# Reshaping a minibinder against flagellar protein FliT

The target is flagellar protein FliT from Halomonadaceae.

Target sequence: MMAASEVLAGYEQLLQRSSAMLELARGGDWPELVAEESAYVTAVETLKRLEADCRLGETEAQRKAELLERILEQDVETRRRLESRRDELSALIGNTRRSQDANRAYRDGGQAVPFRQGHE

Starting binder: SEEEEIIERSPLSTLRLVKNEIAEAFSKVRNLRTWLMIYELAEELYEGTTEVAANIEDPEIKEEAEELVEEIGELLEDGEELGEEIIAAEQ

Co-folded model of the target and the binder:
Amino acid sequence: MMAASEVLAGYEQLLQRSSAMLELARGGDWPELVAEESAYVTAVETLKRLEADCRLGETEAQRKAELLERILEQDVETRRRLESRRDELSALIGNTRRSQDANRAYRDGGQAVPFRQGHE
Amino acid sequence: SEEEEIIERSPLSTLRLVKNEIAEAFSKVRNLRTWLMIYELAEELYEGTTEVAANIEDPEIKEEAEELVEEIGELLEDGEELGEEIIAAEQ
């Protein structure tokens, strides 16, 4: 038997996970953010299955809606920061390509070559 | 010269970083939604890494870079298998 209070506690814990995800996203800890996101999604699916066997009264449904609204607001920001990490890695590749082109252009530009120091 | 070799080897550090980031991310994935996000990222990055390797002139360094790109491609294949495992586990 699933009590409505148990379902609401599940949503409160989900909010805490969403807040932890947002803090990881703000700190730029991408691998741990992926791990927390994975755990978060699993918890959502588990809670949805548990809630299917429980009917919430009007008061509990209102509290759930409030929790979900806060969770969704945080999830939008967390997703945006995940996409920012993706863009950072793509930029690293692009910067590497531009450095390759610049180095080639420098060599082809015919700079005077007075002498080379003896590096091994 | 050693300076020229160092400059030509710097793309290898980019490739290693990208490889390590992809590998670490896949190791943390446990569900289909997160898997899809990581796989799309890895596909995008893989294409860019092939271009980096193609533009290396030193043949020894280029061969090393191509090995790293091949390893990234293998991570994508392993990642696809991971997605299939996740789908099967949810059935």

Nothing here is measured in a laboratory: the structures and the effect of every swap are computed predictions.

## Trial 1: E3S/I38E

Binder E3, in helix 1, makes no lasting contact, while I38, in helix 2, rests against target W30 and V34. Under E3S/I38E, predicted binding is essentially unaffected, so the starting design remains the incumbent, the best so far. E38 keeps target V34 and forms a salt bridge with target R85, which may offset the lost hydrophobic packing.

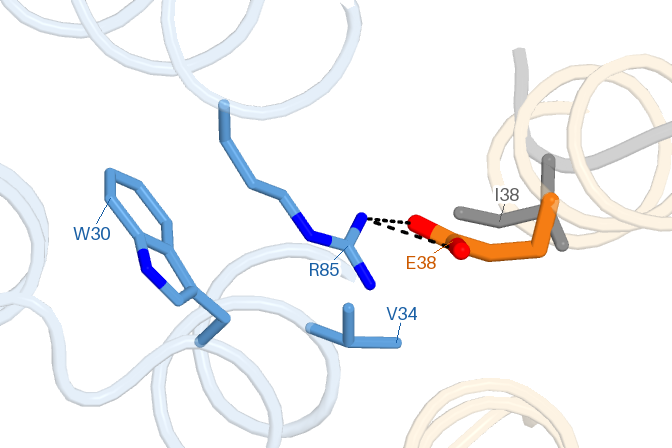
I38E beside target W30, V34 and R85, with the old side chain gray, the new one orange and target residues blue. Dashes in these pictures mark polar contacts in a single prediction; some don't hold up in repeat predictions, and the text doesn't count them.

## Trial 2: A25W/R33E

Binder A25, in helix 1, grazes target V34. R33, in helix 2, pairs with target E37 but lies near the like charge of target R79. What happens to predicted binding with A25W/R33E is that it goes up, and both swaps are carried forward. W25 reaches target L89, while E33 only brushes target V41. Added hydrophobic contact, relief of repulsion or both could be responsible.

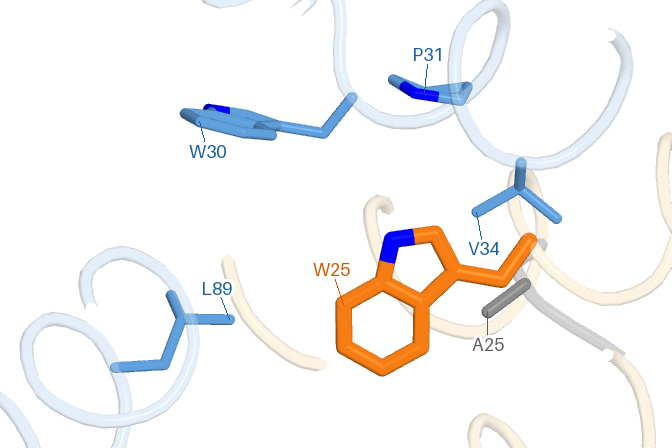
A25W among target W30, P31, V34 and L89.

## Trial 3: N55L/E57L

Binder N55, in helix 2, touches target R97 and has a backbone hydrogen bond with target R104. Loop residue E57 forms salt bridges with target R104 and R107. Per the model, binding after N55L/E57L moves downward, and the incumbent stays. Both leucines still meet the target, but those polar bonds vanish, suggesting that packing alone serves this arginine-rich stretch poorly.

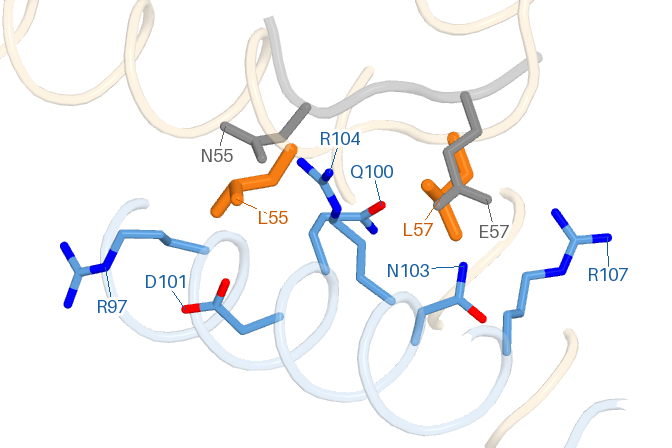
N55L/E57L with target R97, Q100, D101, R104 and R107.

## Trial 4: L41K/L45H

In binder helix 2, L41 lies against target R86, and L45 against target L89 and I93. It seems from the prediction that L41K/L45H binds less strongly than the incumbent, so it is dropped. These contacts persist, and H45 adds target S90. A positive charge beside arginine, or a polar ring against hydrophobic side chains, may be the cost.

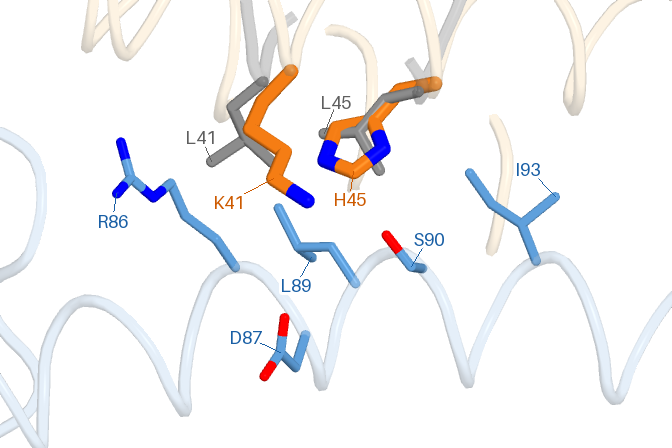
L41K/L45H facing target R86, L89, S90 and I93.

## Trial 5: K28W/N31Q

Binder K28, in helix 1, contacts target P31 and A35 and pairs with target E32. Loop residue N31 touches target S38 and V41. Under K28W/N31Q, predicted binding is far worse, and neither swap is kept. The variant cannot be placed reliably on the target, so no new contacts can be read. Lost charge pairing and added bulk are both possible causes.

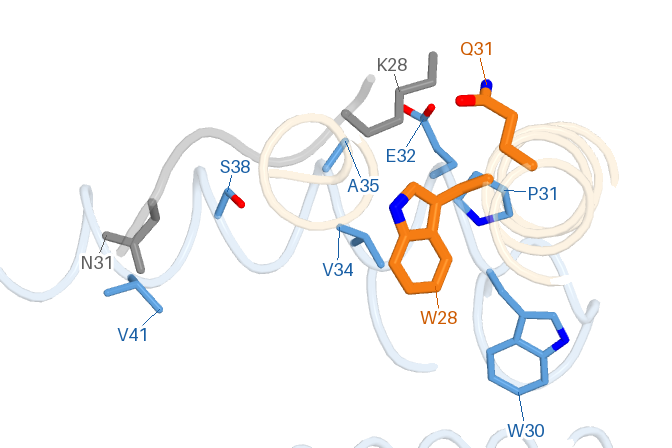
K28W/N31Q laid onto the earlier design's pose, near target P31, E32, A35, S38 and V41.

## Trial 6: N31H/N55E

Binder N31 sits against target S38 and V41, and N55 against target R97 and R104. With N31H/N55E, computed binding stays put, as does the incumbent. H31 adds a hydrogen bond to target E45. E55 keeps the backbone bond and gains a salt bridge with target R104, but repulsion from target D101 may cancel the benefit.

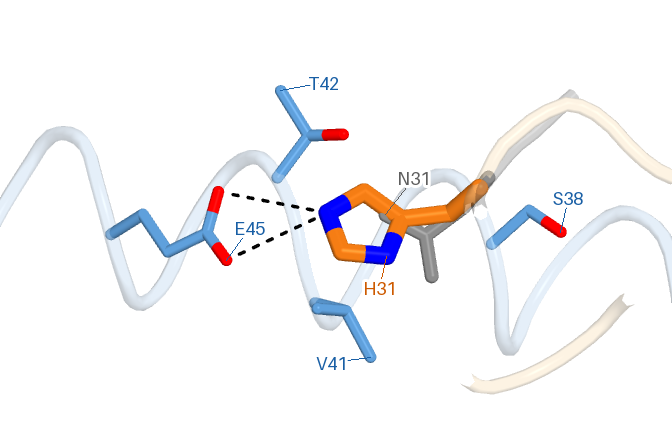
N31H with target S38, V41, T42 and E45.

## Trial 7: I38S/V52W

In binder helix 2, I38 touches target V34, while V52 meets target T96 and R97 and has a backbone hydrogen bond with target Q100. Per the model, binding after I38S/V52W moves sharply downward, and the pair is discarded. No dependable arrangement emerges. Tryptophan may be too large for the valine's place, or serine may weaken the helix and its packing.

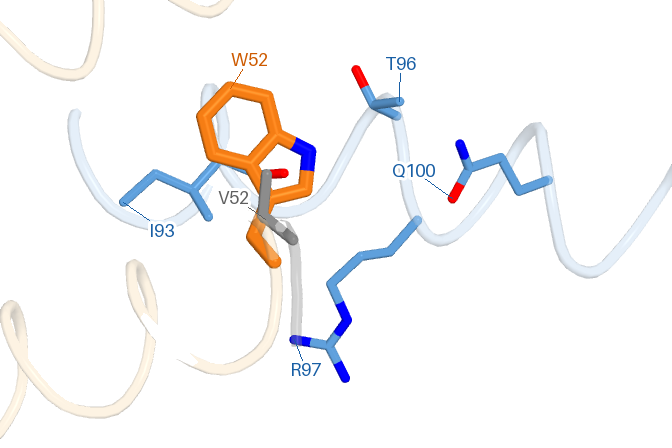
V52W near target I93, T96, R97 and Q100.

## Trial 8: L41Y/N55W

Binder L41 contacts target R86, and N55 contacts target R97 and R104. The L41Y/N55W variant seems, as modelled, to bind about as strongly as the incumbent, which is retained. Y41 still lies on target R86, and W55 spreads over target R97, D101 and R104 with the backbone bond intact. Both positions appear to have room for aromatic rings.

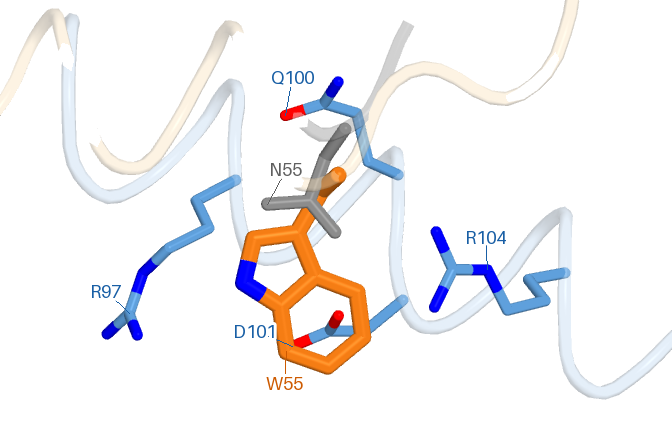
N55W among target R97, Q100, D101 and R104.

## Trial 9: M37K

Binder M37, in helix 2, leans on target L82. Under M37K, predicted binding is far worse, so methionine stays. The complex is too uncertain to supply new contacts, but the loss belongs to this one swap. Lysine probably fares badly because it brings a charge to a hydrophobic contact, near the positive target R79.

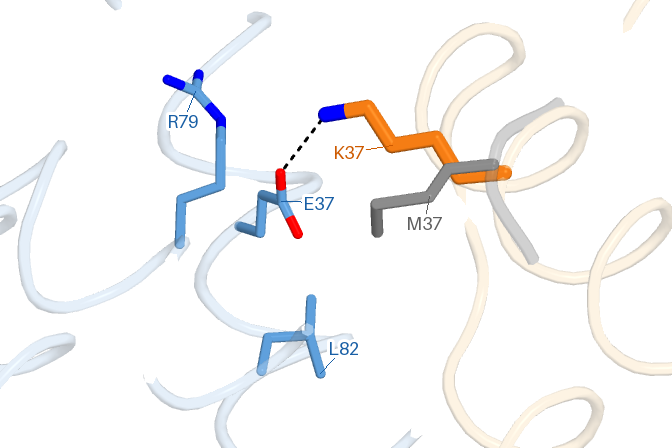
M37K beside target E37, R79 and L82.

## Trial 10: P11T/V29W

Binder P11, in helix 1, touches target T96, and loop residue V29 touches target V34. What happens to modelled binding with P11T/V29W is that it falls steeply, leaving the incumbent in place. T11 keeps its contact, but W29 only skims target V34 and S38, and binder T14 loses its hydrogen bond to target T96. Either a bulkier loop or an altered helix could be unsettling the fit.

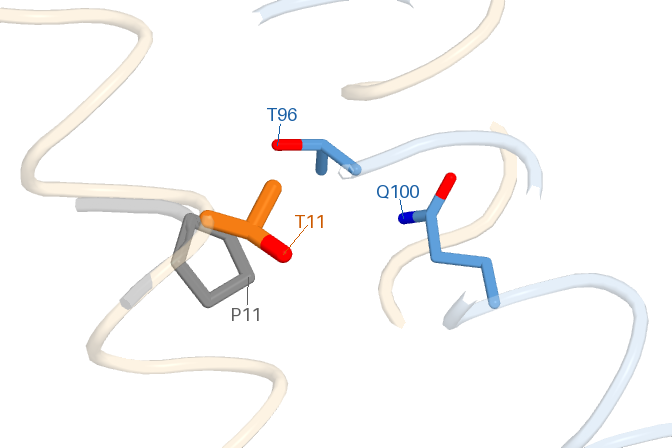
P11T with target T96 and Q100.

## Trial 11: N55L

Binder N55, with its contact to target R97 and backbone bond to target R104, now changes alone. Per the model, binding after N55L moves downward relative to the incumbent, and the swap is dropped. L55 meets target R97, Q100 and R104, but the backbone bonds at binder positions 52 and 55 disappear, perhaps because the helix end seats differently. N55L could therefore account for the decline in trial 3 without E57L.

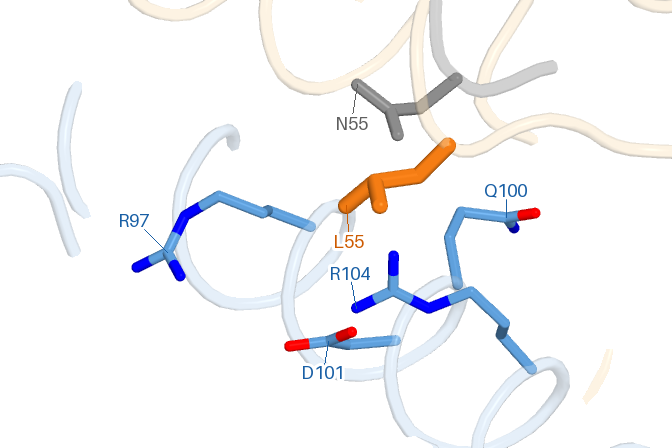
N55L facing target R97, Q100, D101 and R104.

## Trial 12: W25D/N55E

Binder W25 lies on target L89, and N55 on target R97 and R104. It seems from the prediction that W25D/N55E binds more strongly than the incumbent, which it replaces. The binder shifts: D25 forms a salt bridge with target R85, E55 rests on target R104 despite nearby target D101, and binder L15 and V18 gain packing. Because N55E brings no net gain alongside N31H in trial 6, D25 is a plausible contributor, though neither swap is isolated.

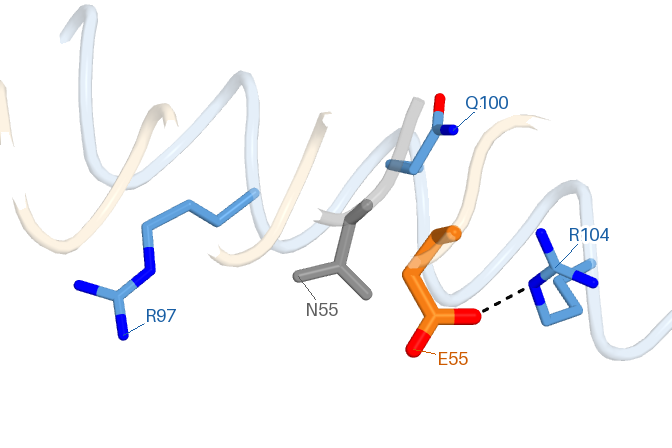
N55E with target R97, Q100 and R104.

## Trial 13: R30S/E55Q

Binder loop residue R30 has a backbone hydrogen bond with target S38, and E55 touches target R104. Under R30S/E55Q, predicted binding is far worse, and the incumbent stands. With no trustworthy placement, the cause is open: serine may change the loop's shape, while glutamine removes a negative charge beside target R104.

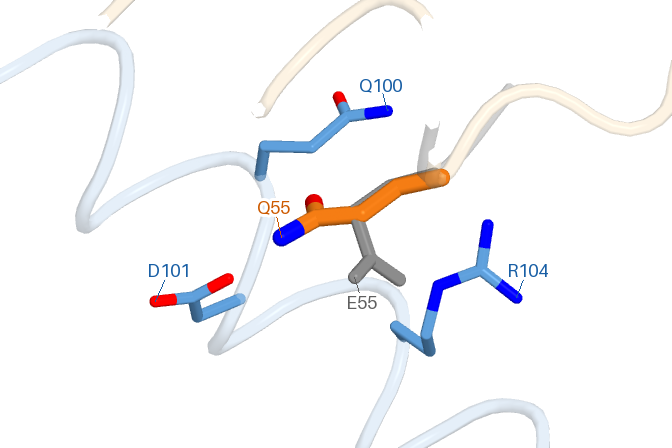
E55Q, with the variant laid onto the earlier design's pose, near target Q100, D101 and R104.

## Trial 14: K28H/E55Q

Binder K28 rests on target P31 and A35, and E55 on target R104. With K28H/E55Q, computed binding goes far down, and the variant is set aside. Its contacts are again unresolved. Two large losses sharing E55Q suggest that the charge matters in the shifted pose, but each includes a second swap that could be responsible.

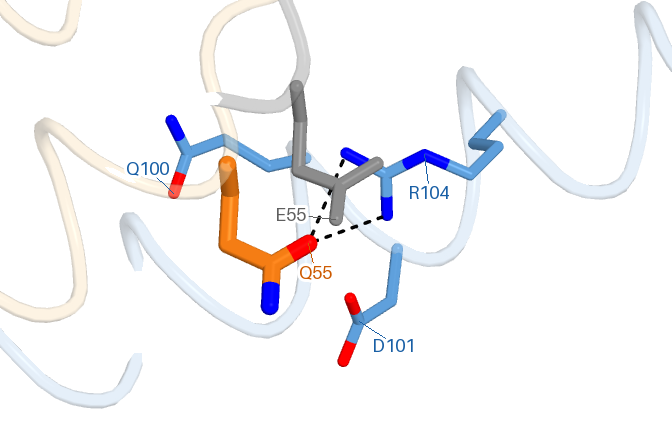
E55Q beside target Q100, D101 and R104.

## Trial 15: D25A/E57K

Binder D25 pairs with target R85, and E57 pairs with target R104 while lying near target D108. Per the model, binding after D25A/E57K moves steeply downward, so both acids stay. The pose shifts, with A25 scarcely reaching target V34 and K57 scarcely reaching target R104 and R107. Losing two salt bridges is a likely explanation, although their shares are unknown.

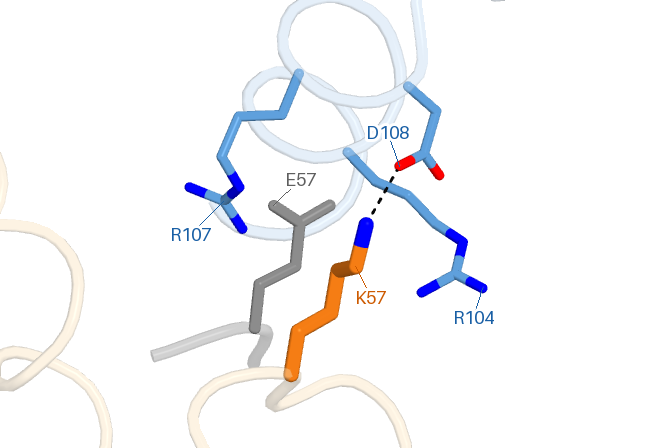
E57K with target R104, R107 and D108.

## Trial 16: R30P/L41R

Binder R30 has its backbone bond with target S38, and L41 now lies against target L89 and S90. The R30P/L41R variant seems, in the prediction, to bind far less strongly than the incumbent and is discarded. No reliable complex is available to inspect. Proline may distort the loop, and arginine may be repelled by target R85 and R86.

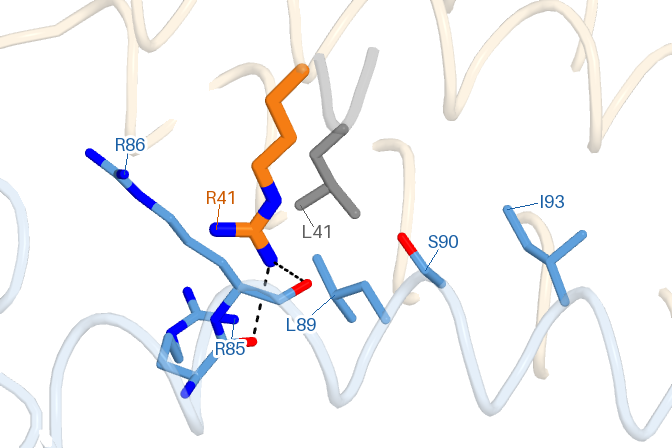
L41R near target R85, R86, L89, S90 and I93.

## Trial 17: I38Y

In the incumbent, binder I38 has no lasting contact with the target. Under I38Y, predicted binding is better, and the swap is carried forward. Y38 only lightly touches target V34, L82 and R85, which hardly explains the gain. The ring may help indirectly, since binder D25 now meets target W30, N31 hydrogen-bonds to target E37, and L41 regains target R86.

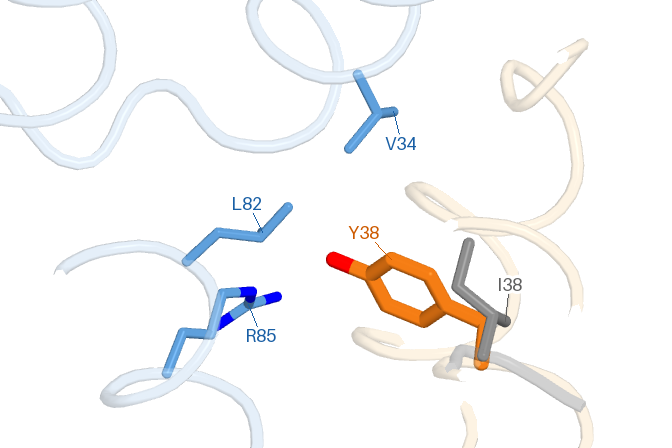
I38Y among target V34, L82 and R85.

## Trial 18: V29A/D58N

In the binder's loops, V29 touches target V34, while D58 makes no steady contact. What happens to predicted binding with V29A/D58N is that it stays about level, so the incumbent is unchanged. A29 retains only a faint contact and N58 makes none, suggesting that neither original side chain contributes much.

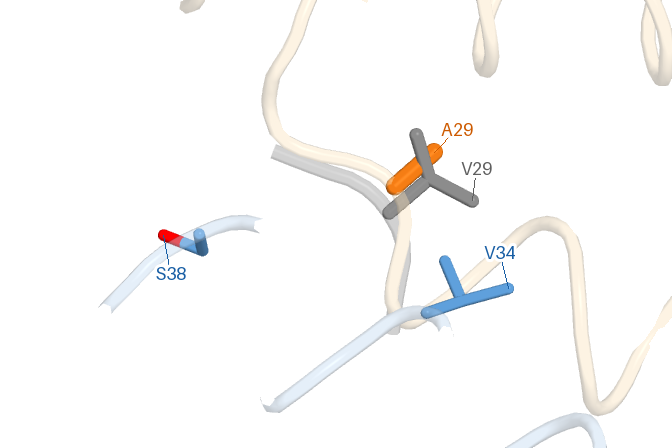
V29A beside target V34 and S38.

## The resulting design

The best design overall comes from trial 17. It carries A25D/R33E/I38Y/N55E relative to the start and is predicted to bind far better, with a confidently modelled interface.

Final binder: SEEEEIIERSPLSTLRLVKNEIAEDFSKVRNLETWLMYYELAEELYEGTTEVAAEIEDPEIKEEAEELVEEIGELLEDGEELGEEIIAAEQ

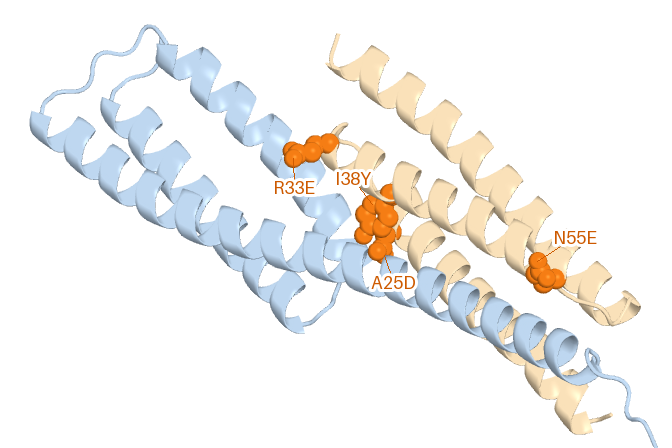
The whole final complex, with the target pale blue, the binder pale orange and side chains that differ from the start as orange spheres.

## What FliT wants from a binder

The predictions favor a hydrophobic center, with binder V18, M37, L41 and L45 covering target L82, L89, L92 and I93. Positive charge is best avoided here: M37K alone causes a large predicted loss, and both pairs placing a basic residue at binder position 41 also lose. Tyrosine is preferred to isoleucine at binder position 38.

Around that center, they favor acidic side chains facing the target's arginines. Binder E21 and D25 pair with target R85, E51 with target R97, E55 with target R104, and E8 with target R107, while E33 lies against target R79. Leucine at binder position 55 is disfavored, as is every tested pair that removes the acid at position 25, 55 or 57.

Finally, the predictions favor preserving the binder loop, where R30 and N31 hydrogen-bond to target S38 and N31 also to target E37, along with binder K28 and the compact V52. Variants replacing K28 or R30, or putting tryptophan at position 29 or 52, all show large predicted losses, though each of those swaps is tested only in a pair.